# Edits to a minibinder against snake C-type lectin domain family 2 member B-like

Target, C-type lectin domain family 2 member B-like (Serpentes): MLENRTKEEAALWQWKILTLTEIFRDLQIGKVLNCSICKIQWMQLSKKCYFFRNREMNWYSSQAFCQEENADLMVVTSKEEMQFLKFHASMQYYLDPKRYQYDKFWIGLAYDIVERRWLWIDGTAFKPSRYGALGDHGCAYVQNESLRSQPCGDVAKSICETTVQFGWSI

Starting binder: NKMSPEEREEYMKFLPLFISQKLANIYKLIELMKKDPDNEEFKEDALEDIEELIRVAKRQGFDEMVDYLEKLKKEVQ

A model of the two together, with the target as the first chain:
């Protein structure tokens, strides 16, 4: 147990150092990966832009903020997007050693009382077989590596997303 | 925290992306700060992002990047 964990920790450390060294050297010699089409402070993954908002608000206010930025709360459509989201959420935990628990990040998923099912804000149905079950009320958020739900009036951080077709923001 | 080798590889896929894009945003903010010095928001945002990356670099034990970012922070201040 301890011996295996020590070997894994050493391998992870070596990988981190090698990877970070390559990134750092590329940036210093002008190989900056700055072909992003996203707004300043927004991060790109594939053809989408994401903003991880630190201010905690309820679900409705979080969606309203995203819409003011010509975006929406994140709709997770792929495994890669979920992994990206989970990475970002876990990184915030590791950055603050005083933190008791992982931050909650609202996503664009809410229980529709009329349809009696979870719907993404683009109208598509949530697939529990893909992400796990969420219960039967509230709004969805990511915490650590889990999709969870809470009352939509509670507060959490949020993630806005938009699909930008080549620099349409001014 | 203990990660499987597969989870570790996926995690490390996004750390370089995060660092490179955050640095690119810092450089853009610095350019905007120089073009519009009366807008203190660019300076404040740049410093906040630099400090975030310092914390990331310290957590990863990447002392070379920490030293670089600390120098960059002083130049922005």
């Amino acid at each position: 147990m301890l011996e295996n964990r020590t070997k894994e920790e050493a391998a992870l450390w070596q990988w981190k150092i090698l990877t970070l060294t390559e990134i750092f050297r590329d940036l210093q010699i002008g190989k900056v990966l700055n072909c992003s089409i996203c707004k300043i402070q927004w991060m790109q993954l594939s053809k989408k832009c994401y903003f991880f908002r630190n201010r905690e608000m309820n679900w409705y206010s979080s969606q309203a903020f995203c819409q003011e930025e010509n975006a929406d709360l994140m709709v997770v459509t792929s495994k890669e997007e979920m992994q990206f989201l989970k990475f970002h959420a876990s990184m915030q935990y590791y950055l603050d050693p005083k933190r008791y628990q992982y931050d909650k990040f609202w996503i664009g998923l809410a229980y529709d009382i009329v349809e009696r099912r979870w719907l993404w804000i683009d109208g598509t149905a949530f697939k529990p077989s893909r992400y796990g079950a969420l219960g039967d009320h509230g709004c969805a958020y990511v915490q650590n590596e889990s999709l969870r739900s809470q009352p939509c009036g509670d507060v959490a951080k949020s993630i806005c997303e938009t699909t930008v077709q080549f620099g349409w923001s001014i | 925290n203990k990660m499987s080798p597969e989870e570790r590889e996926e995690y490390m896929k996004f750390l370089p992306l995060f660092i490179s894009q955050k640095l690119a945003n810092i450089y853009k903010l610095i350019e905007l700060m120089k073009k519009d010095p009366d807008n203190e928001e660019f300076k404040e945002d740049a410093l906040e992002d630099i400090e975030e990356l310092i914390r990331v670099a310290k957590r990863q034990g990447f002392d070379e990047m920490v030293d670089y970012l600390e120098k960059l922070k002083k130049e922005v201040q």

Nothing was measured in the laboratory; all structures and effects were computational predictions.

(1) The starting binder, as the first template, received R8Q/F14K in helix 1. Arg8 had touched target Leu12, and Phe14 target Gln83, Phe84 and Phe87. The predicted outcome was a large decline in binding, and the edits were dropped. The variant could not be placed reliably on the target. A charge among aromatic rings was a plausible cause, although R8Q may have contributed.

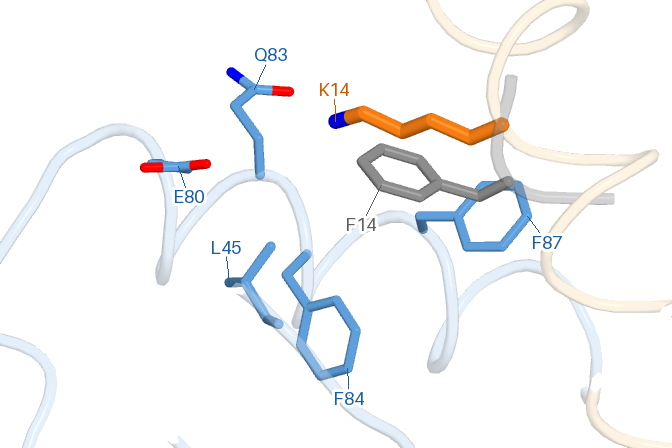
F14K (old side chain gray, new orange) with target Gln83, Phe84 and Phe87 (blue). The close-ups each come from a single predicted structure, whose polar contacts are dashed; only those that persist from model to model count as bonds in the text.

(2) L29Y replaced a helix 1 leucine lying against target Ile40. With it, engagement was expected to be impaired, and the template was kept. Tyr29 still met Ile40 and hydrogen-bonded to target Gln41, but binder Asn25 lost its bond to the Gln41 backbone, and binder Lys13 its salt bridge to target Glu80. These losses may have outweighed the gain.

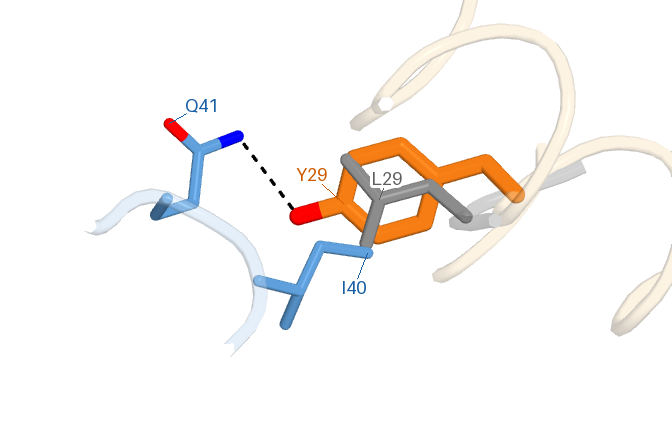
L29Y with target Ile40 and Gln41.

(3) F14A/F18Y altered binder Phe14, which rested on target Gln83, Phe84 and Phe87, and binder Phe18, which rested on target Met43, Phe87 and His88. The pair weakened predicted binding and was discarded. Ala14 reached only Phe87, whereas Tyr18 kept its partners and added target Met91. Lost packing at position 14 was a likely cost, but neither edit was isolated.

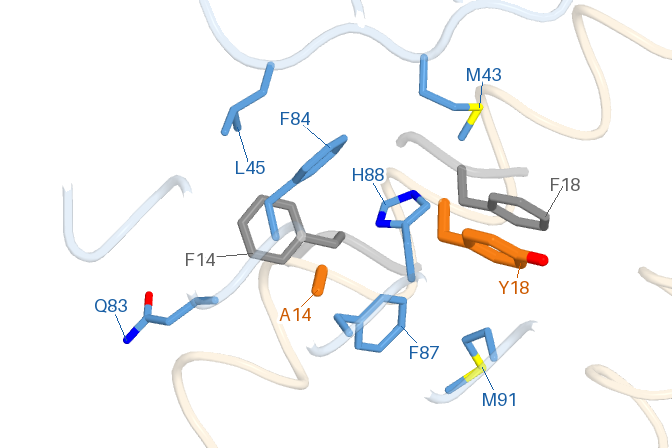
F14A/F18Y with target Met43, Gln83, Phe84, Phe87, His88 and Met91.

(4) K13I replaced the helix 1 lysine that formed a salt bridge with target Glu80. The modelled complex appeared less stable than with the template, which was retained. Ile13 found no lasting partner, suggesting that a charge pair had been given up without hydrophobic packing at that position in return.

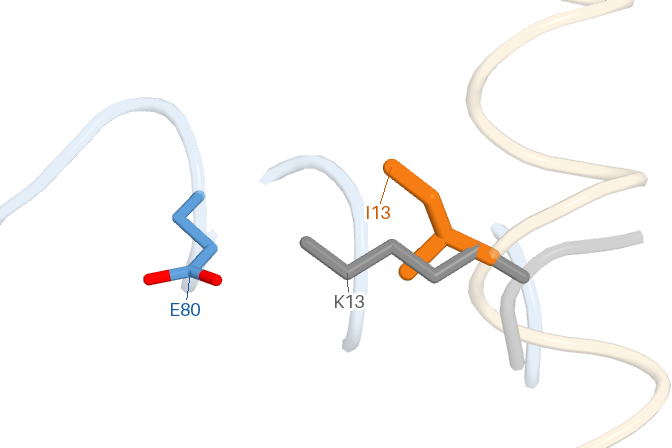
K13I with target Glu80.

(5) F18R put arginine where the binder's ring had met target Met43, Phe87 and His88. Calculations indicated that it strongly disfavored complex formation, and it was dropped. No dependable binding arrangement emerged, probably because this largely nonpolar patch could not compensate for burying a charge.

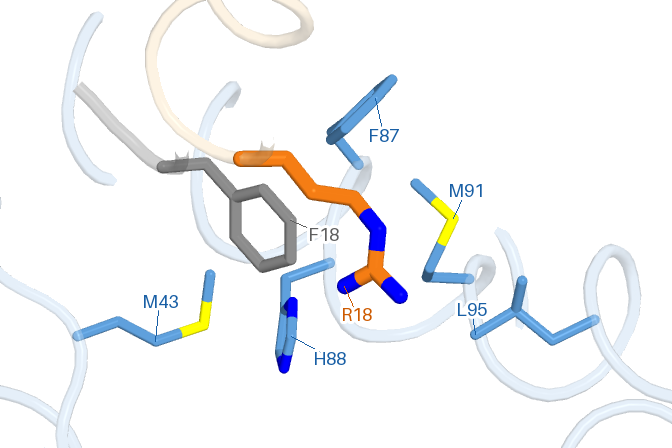
F18R with target Met43, Phe87, His88 and Met91.

(6) The binder received L17R/V56L. Leu17 in helix 1 had grazed target Met43, Gln44 and Leu45, and Val56 in helix 2 had contacted target Met91 and Leu95. The predicted outcome was a decline in binding, so the template stood. Arg17 remained peripheral, and Leu56 kept only Leu95. Either the added charge or the bulkier leucine could have been responsible.

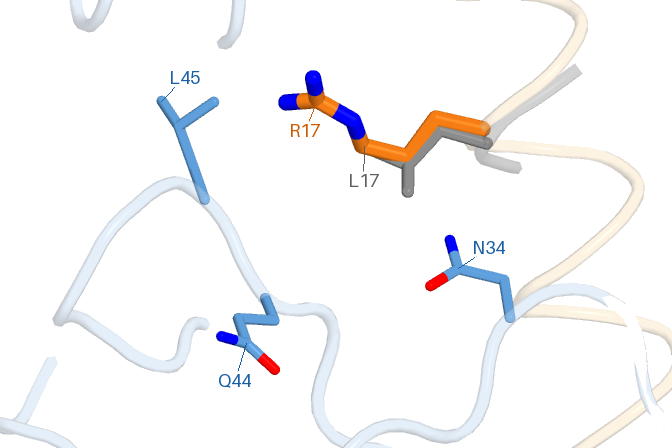
L17R with target Asn34, Gln44 and Leu45.

(7) Q21K/D45L changed both helices 1 and 2. Binder Gln21 had touched target Met43 and Gln44 and hydrogen-bonded to the Gln44 backbone; binder Asp45 had skimmed target Gln41. Engagement was expected to be severely impaired, and the pair was discarded. Lys21 retained only Met43, Leu45 had no steady partner, and the binder moved. The lost backbone bond may have been an anchor, although the edits were not separated.

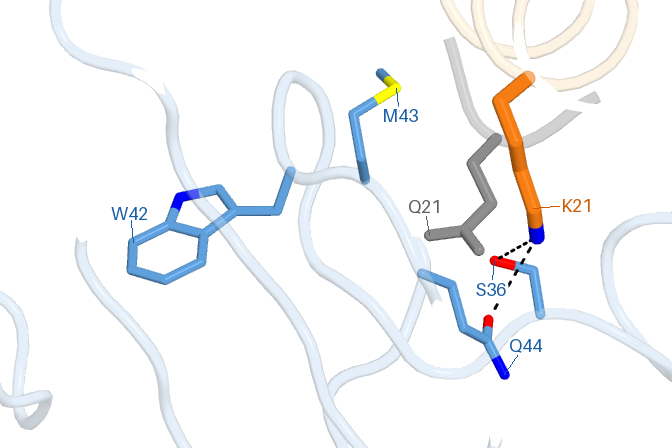
Q21K with target Trp42, Met43 and Gln44.

(8) S20K/L23Y/V56T edited binder Ser20, which brushed target Ile23; Leu23, which lay on target Leu27; and Val56, which met target Met91 and Leu95. The set had essentially no effect on predicted binding and was not adopted. Lys20 packed against target Ile23 and Leu33, Tyr23 stayed on Leu27, and Thr56 kept only Met91. The edits were either individually tolerated or offset one another.

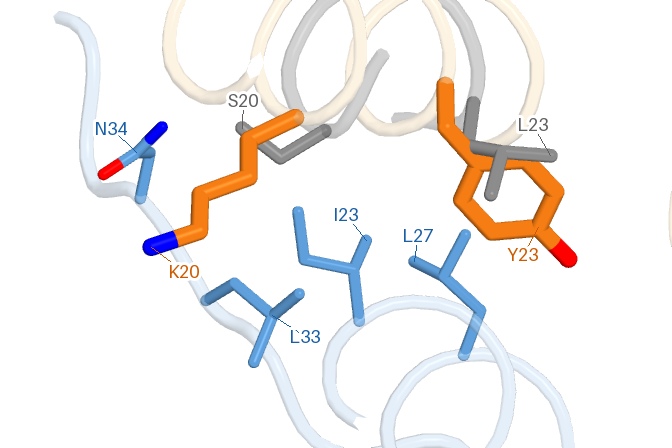
S20K/L23Y with target Ile23, Leu27 and Leu33.

(9) Q60N shortened a helix 2 side chain that touched and hydrogen-bonded to target Lys16. Carrying it, the modelled complex appeared more stable, and this variant became the template. Asn60 bonded to Lys16 through its own backbone, while binder Ala24 gained contact with target Leu33, and binder Met65 with target Leu20. The shorter amide may have allowed a closer fit.

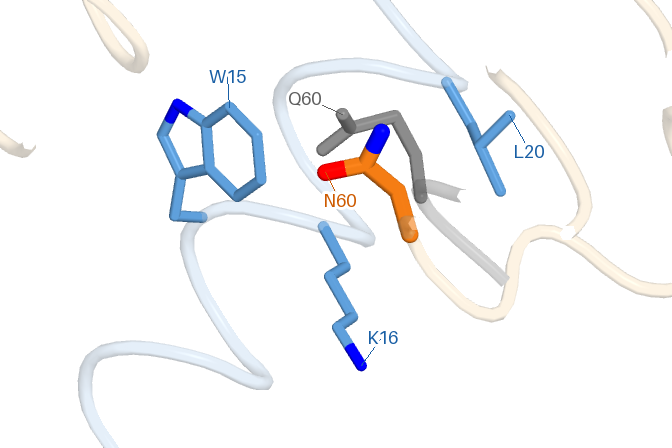
Q60N with target Trp15, Lys16 and Leu20.

(10) S20V/N25D/R59H was made on the Q60N template. Binder Ser20 had grazed target Ile23 and Val32, while binder Asn25 and Arg59 had hydrogen-bonded to the backbones of target Gln41 and Tyr94, respectively. Calculations indicated that the set favored complex formation, and it was carried forward. The binder shifted, leaving Val20 in light contact with target Ile17, Leu20 and Thr21. Asp25 kept the Gln41 bond and added target Ile40, and His59 lay against target Tyr94 and Leu95. Binder Glu10 also gained a bond to target Gln83, and binder Tyr11 packing with target Ser90 and Met91. The benefit may have come from this overall reseating.

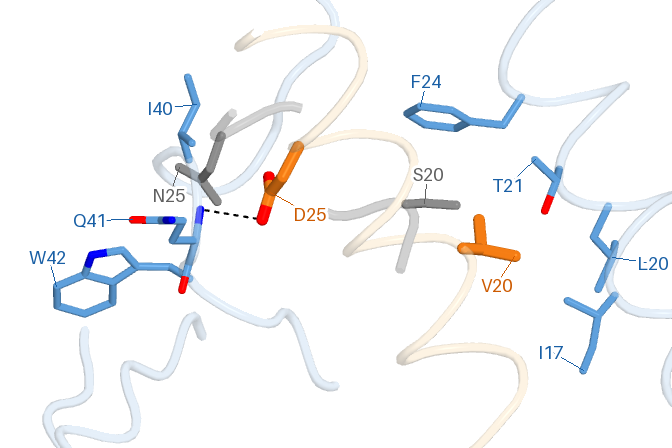
S20V/N25D with target Ile17, Leu20, Thr21, Ile40 and Gln41.

(11) Helix 2 received D49N/E52F. Asp49 had hydrogen-bonded to target Gln41, and Glu52 had scarcely reached target Met91. The predicted outcome was an improvement in binding, and both edits joined the template. Asn49 lost the bond, but Phe52 settled against target Met91 and Leu95. An aromatic ring plausibly suited these nonpolar residues better than a carboxylate, although its contribution was not isolated.

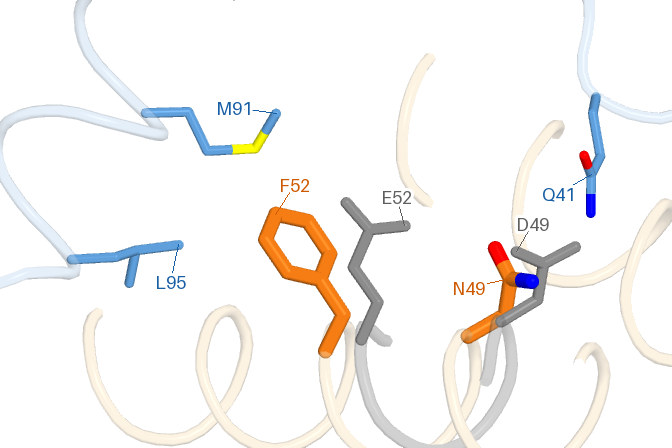
D49N/E52F with target Gln41, Met91 and Leu95.

(12) P16Q replaced a helix 1 proline that now sat against target Trp13 and Ile17. With glutamine there, engagement was expected to be greatly impaired, so proline stayed. Gln16 kept both partners and added target Leu20, but the binder moved, and its Asn1 and Met3 left target Tyr94. Proline's compact ring, or its effect on helix shape, may have positioned the N-terminus.

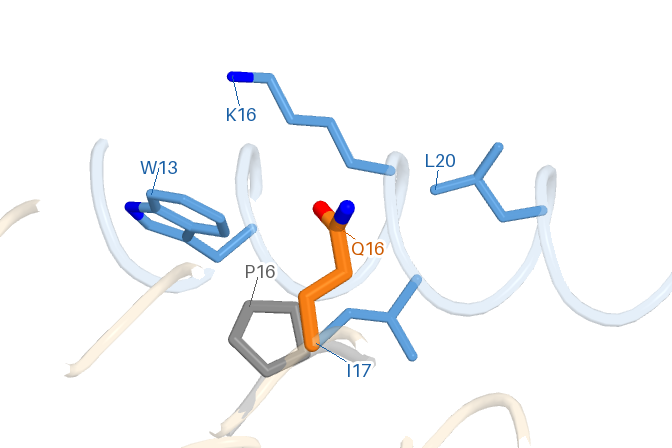
P16Q with target Trp13, Ile17 and Leu20.

(13) F14L/F18M/M65V exchanged hydrophobic residues. Binder Phe14 had contacted target Leu45, Gln83, Phe84 and Phe87, and binder Phe18 target Met43, Phe87, His88 and Met91. Met65, in binder helix 3, had touched target Ile17 and bonded through its backbone to target Gln14. The set sharply weakened predicted binding and was dropped. In a shifted complex, Leu14 kept only Phe87, Met18 lost Met91, and Val65 moved to target Phe24. Hydrophobicity alone seemed insufficient, although no single edit could be blamed.

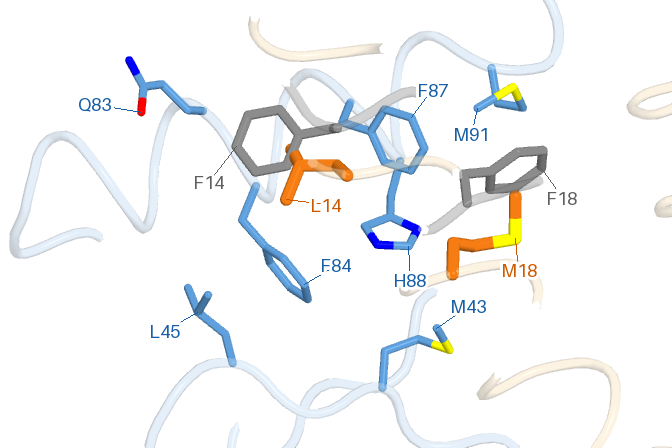
F14L/F18M with target Met43, Leu45, Phe84, Phe87, His88 and Met91.

(14) E10G removed a helix 1 side chain that touched and hydrogen-bonded to target Gln83. The modelled complex appeared less stable, and the template was kept. Gly10 only brushed target Phe87, the binder shifted, and its Glu7 lost a salt bridge to target Lys86. Both the missing bond and glycine's low helix propensity may have mattered.

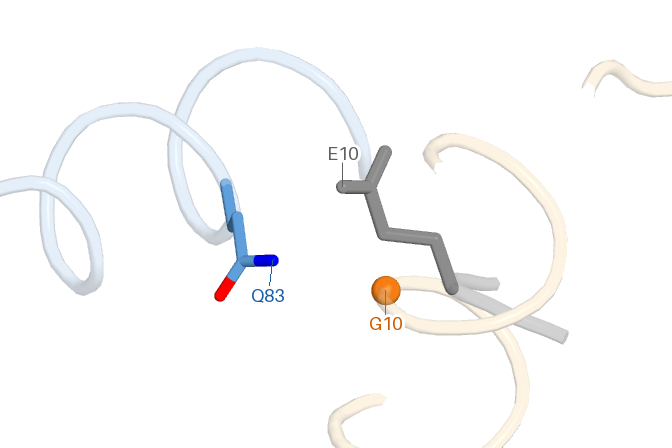
E10G with target Gln83.

(15) M3L/F18M/Y27F altered binder Met3, a loop residue on target Tyr94; Phe18, on target Met43, Phe87, His88 and Met91; and Tyr27, in helix 1, on target Thr21 and Arg25. Calculations indicated that the set strongly disfavored complex formation, and it was discarded. All three positions kept their partners, so their contacts did not explain the result. Elsewhere, binder Glu7 and Tyr11 lost target Lys86 and Ser90, respectively.

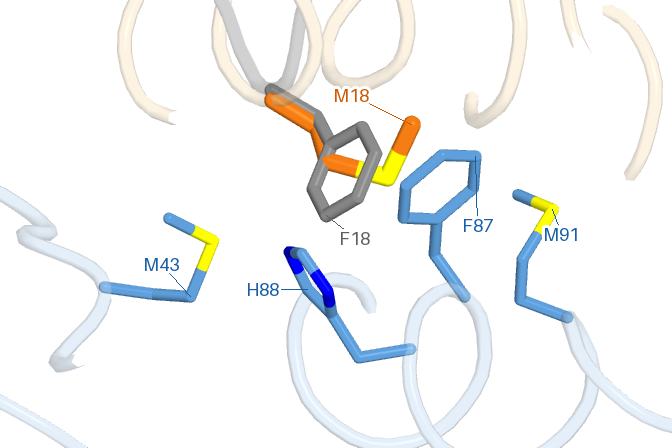
F18M with target Met43, Phe87, His88 and Met91.

(16) P16S/K28R changed helix 1 at Pro16, which lay against target Trp13 and Ile17, and Lys28, which touched target Ile40. The predicted outcome was a large decline in binding, and the template stood. Ser16 and Arg28 kept those partners, but binder Asn1 and Met3 again left target Tyr94. The resemblance to P16Q suggested a structural role for proline, without excluding an effect of K28R.

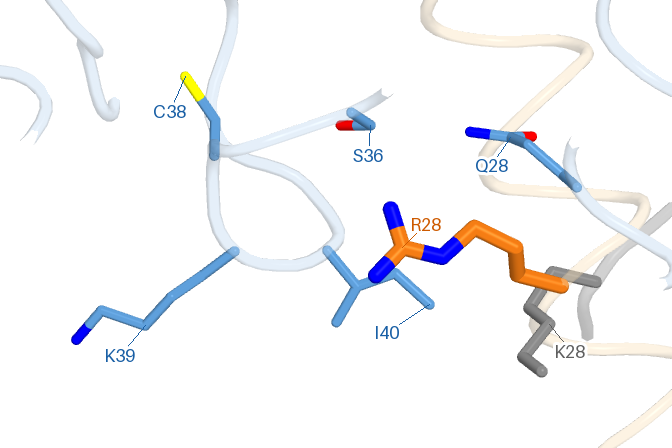
K28R with target Gln28, Lys39 and Ile40.

The best design was variant 11, which carried S20V/N25D/D49N/E52F/R59H/Q60N and was predicted, with a confidently modelled interface, to bind far better than the starting binder.

Final binder: NKMSPEEREEYMKFLPLFIVQKLADIYKLIELMKKDPDNEEFKEDALENIEFLIRVAKHNGFDEMVDYLEKLKKEVQ

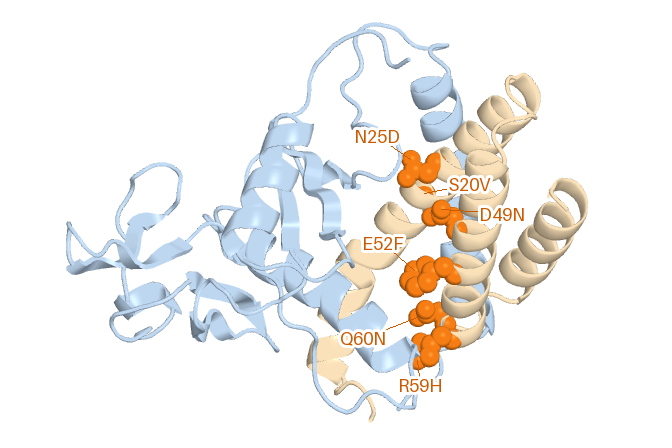
The final complex, with the target pale blue, the binder pale orange and side chains that differ from the start as orange spheres.

Overall, the predictions favored phenylalanines at binder positions 14 and 18, covering the target patch around Met43, Phe84, Phe87 and His88. They also favored binder Pro16 against target Trp13 and Ile17, and polar side chains at binder positions 10, 21 and 25, bonding to target Gln83 and the backbones of target Gln44 and Gln41. In binder helix 2, the preferred design placed Phe52, Val56 and His59 over target Met91, Tyr94 and Leu95, with the shorter amide at position 60. Only that last gain was traced to a single edit.

The predictions disfavored variants with charged or nonaromatic residues at binder positions 14 and 18, polar replacements for Pro16, glycine at 10, lysine at 21 or tyrosine at 29. Lysine was preferred to isoleucine at 13, although its salt bridge to target Glu80 was absent from the final complex and reappeared in several poorer variants. A new local contact often brought no predicted benefit when others were lost elsewhere.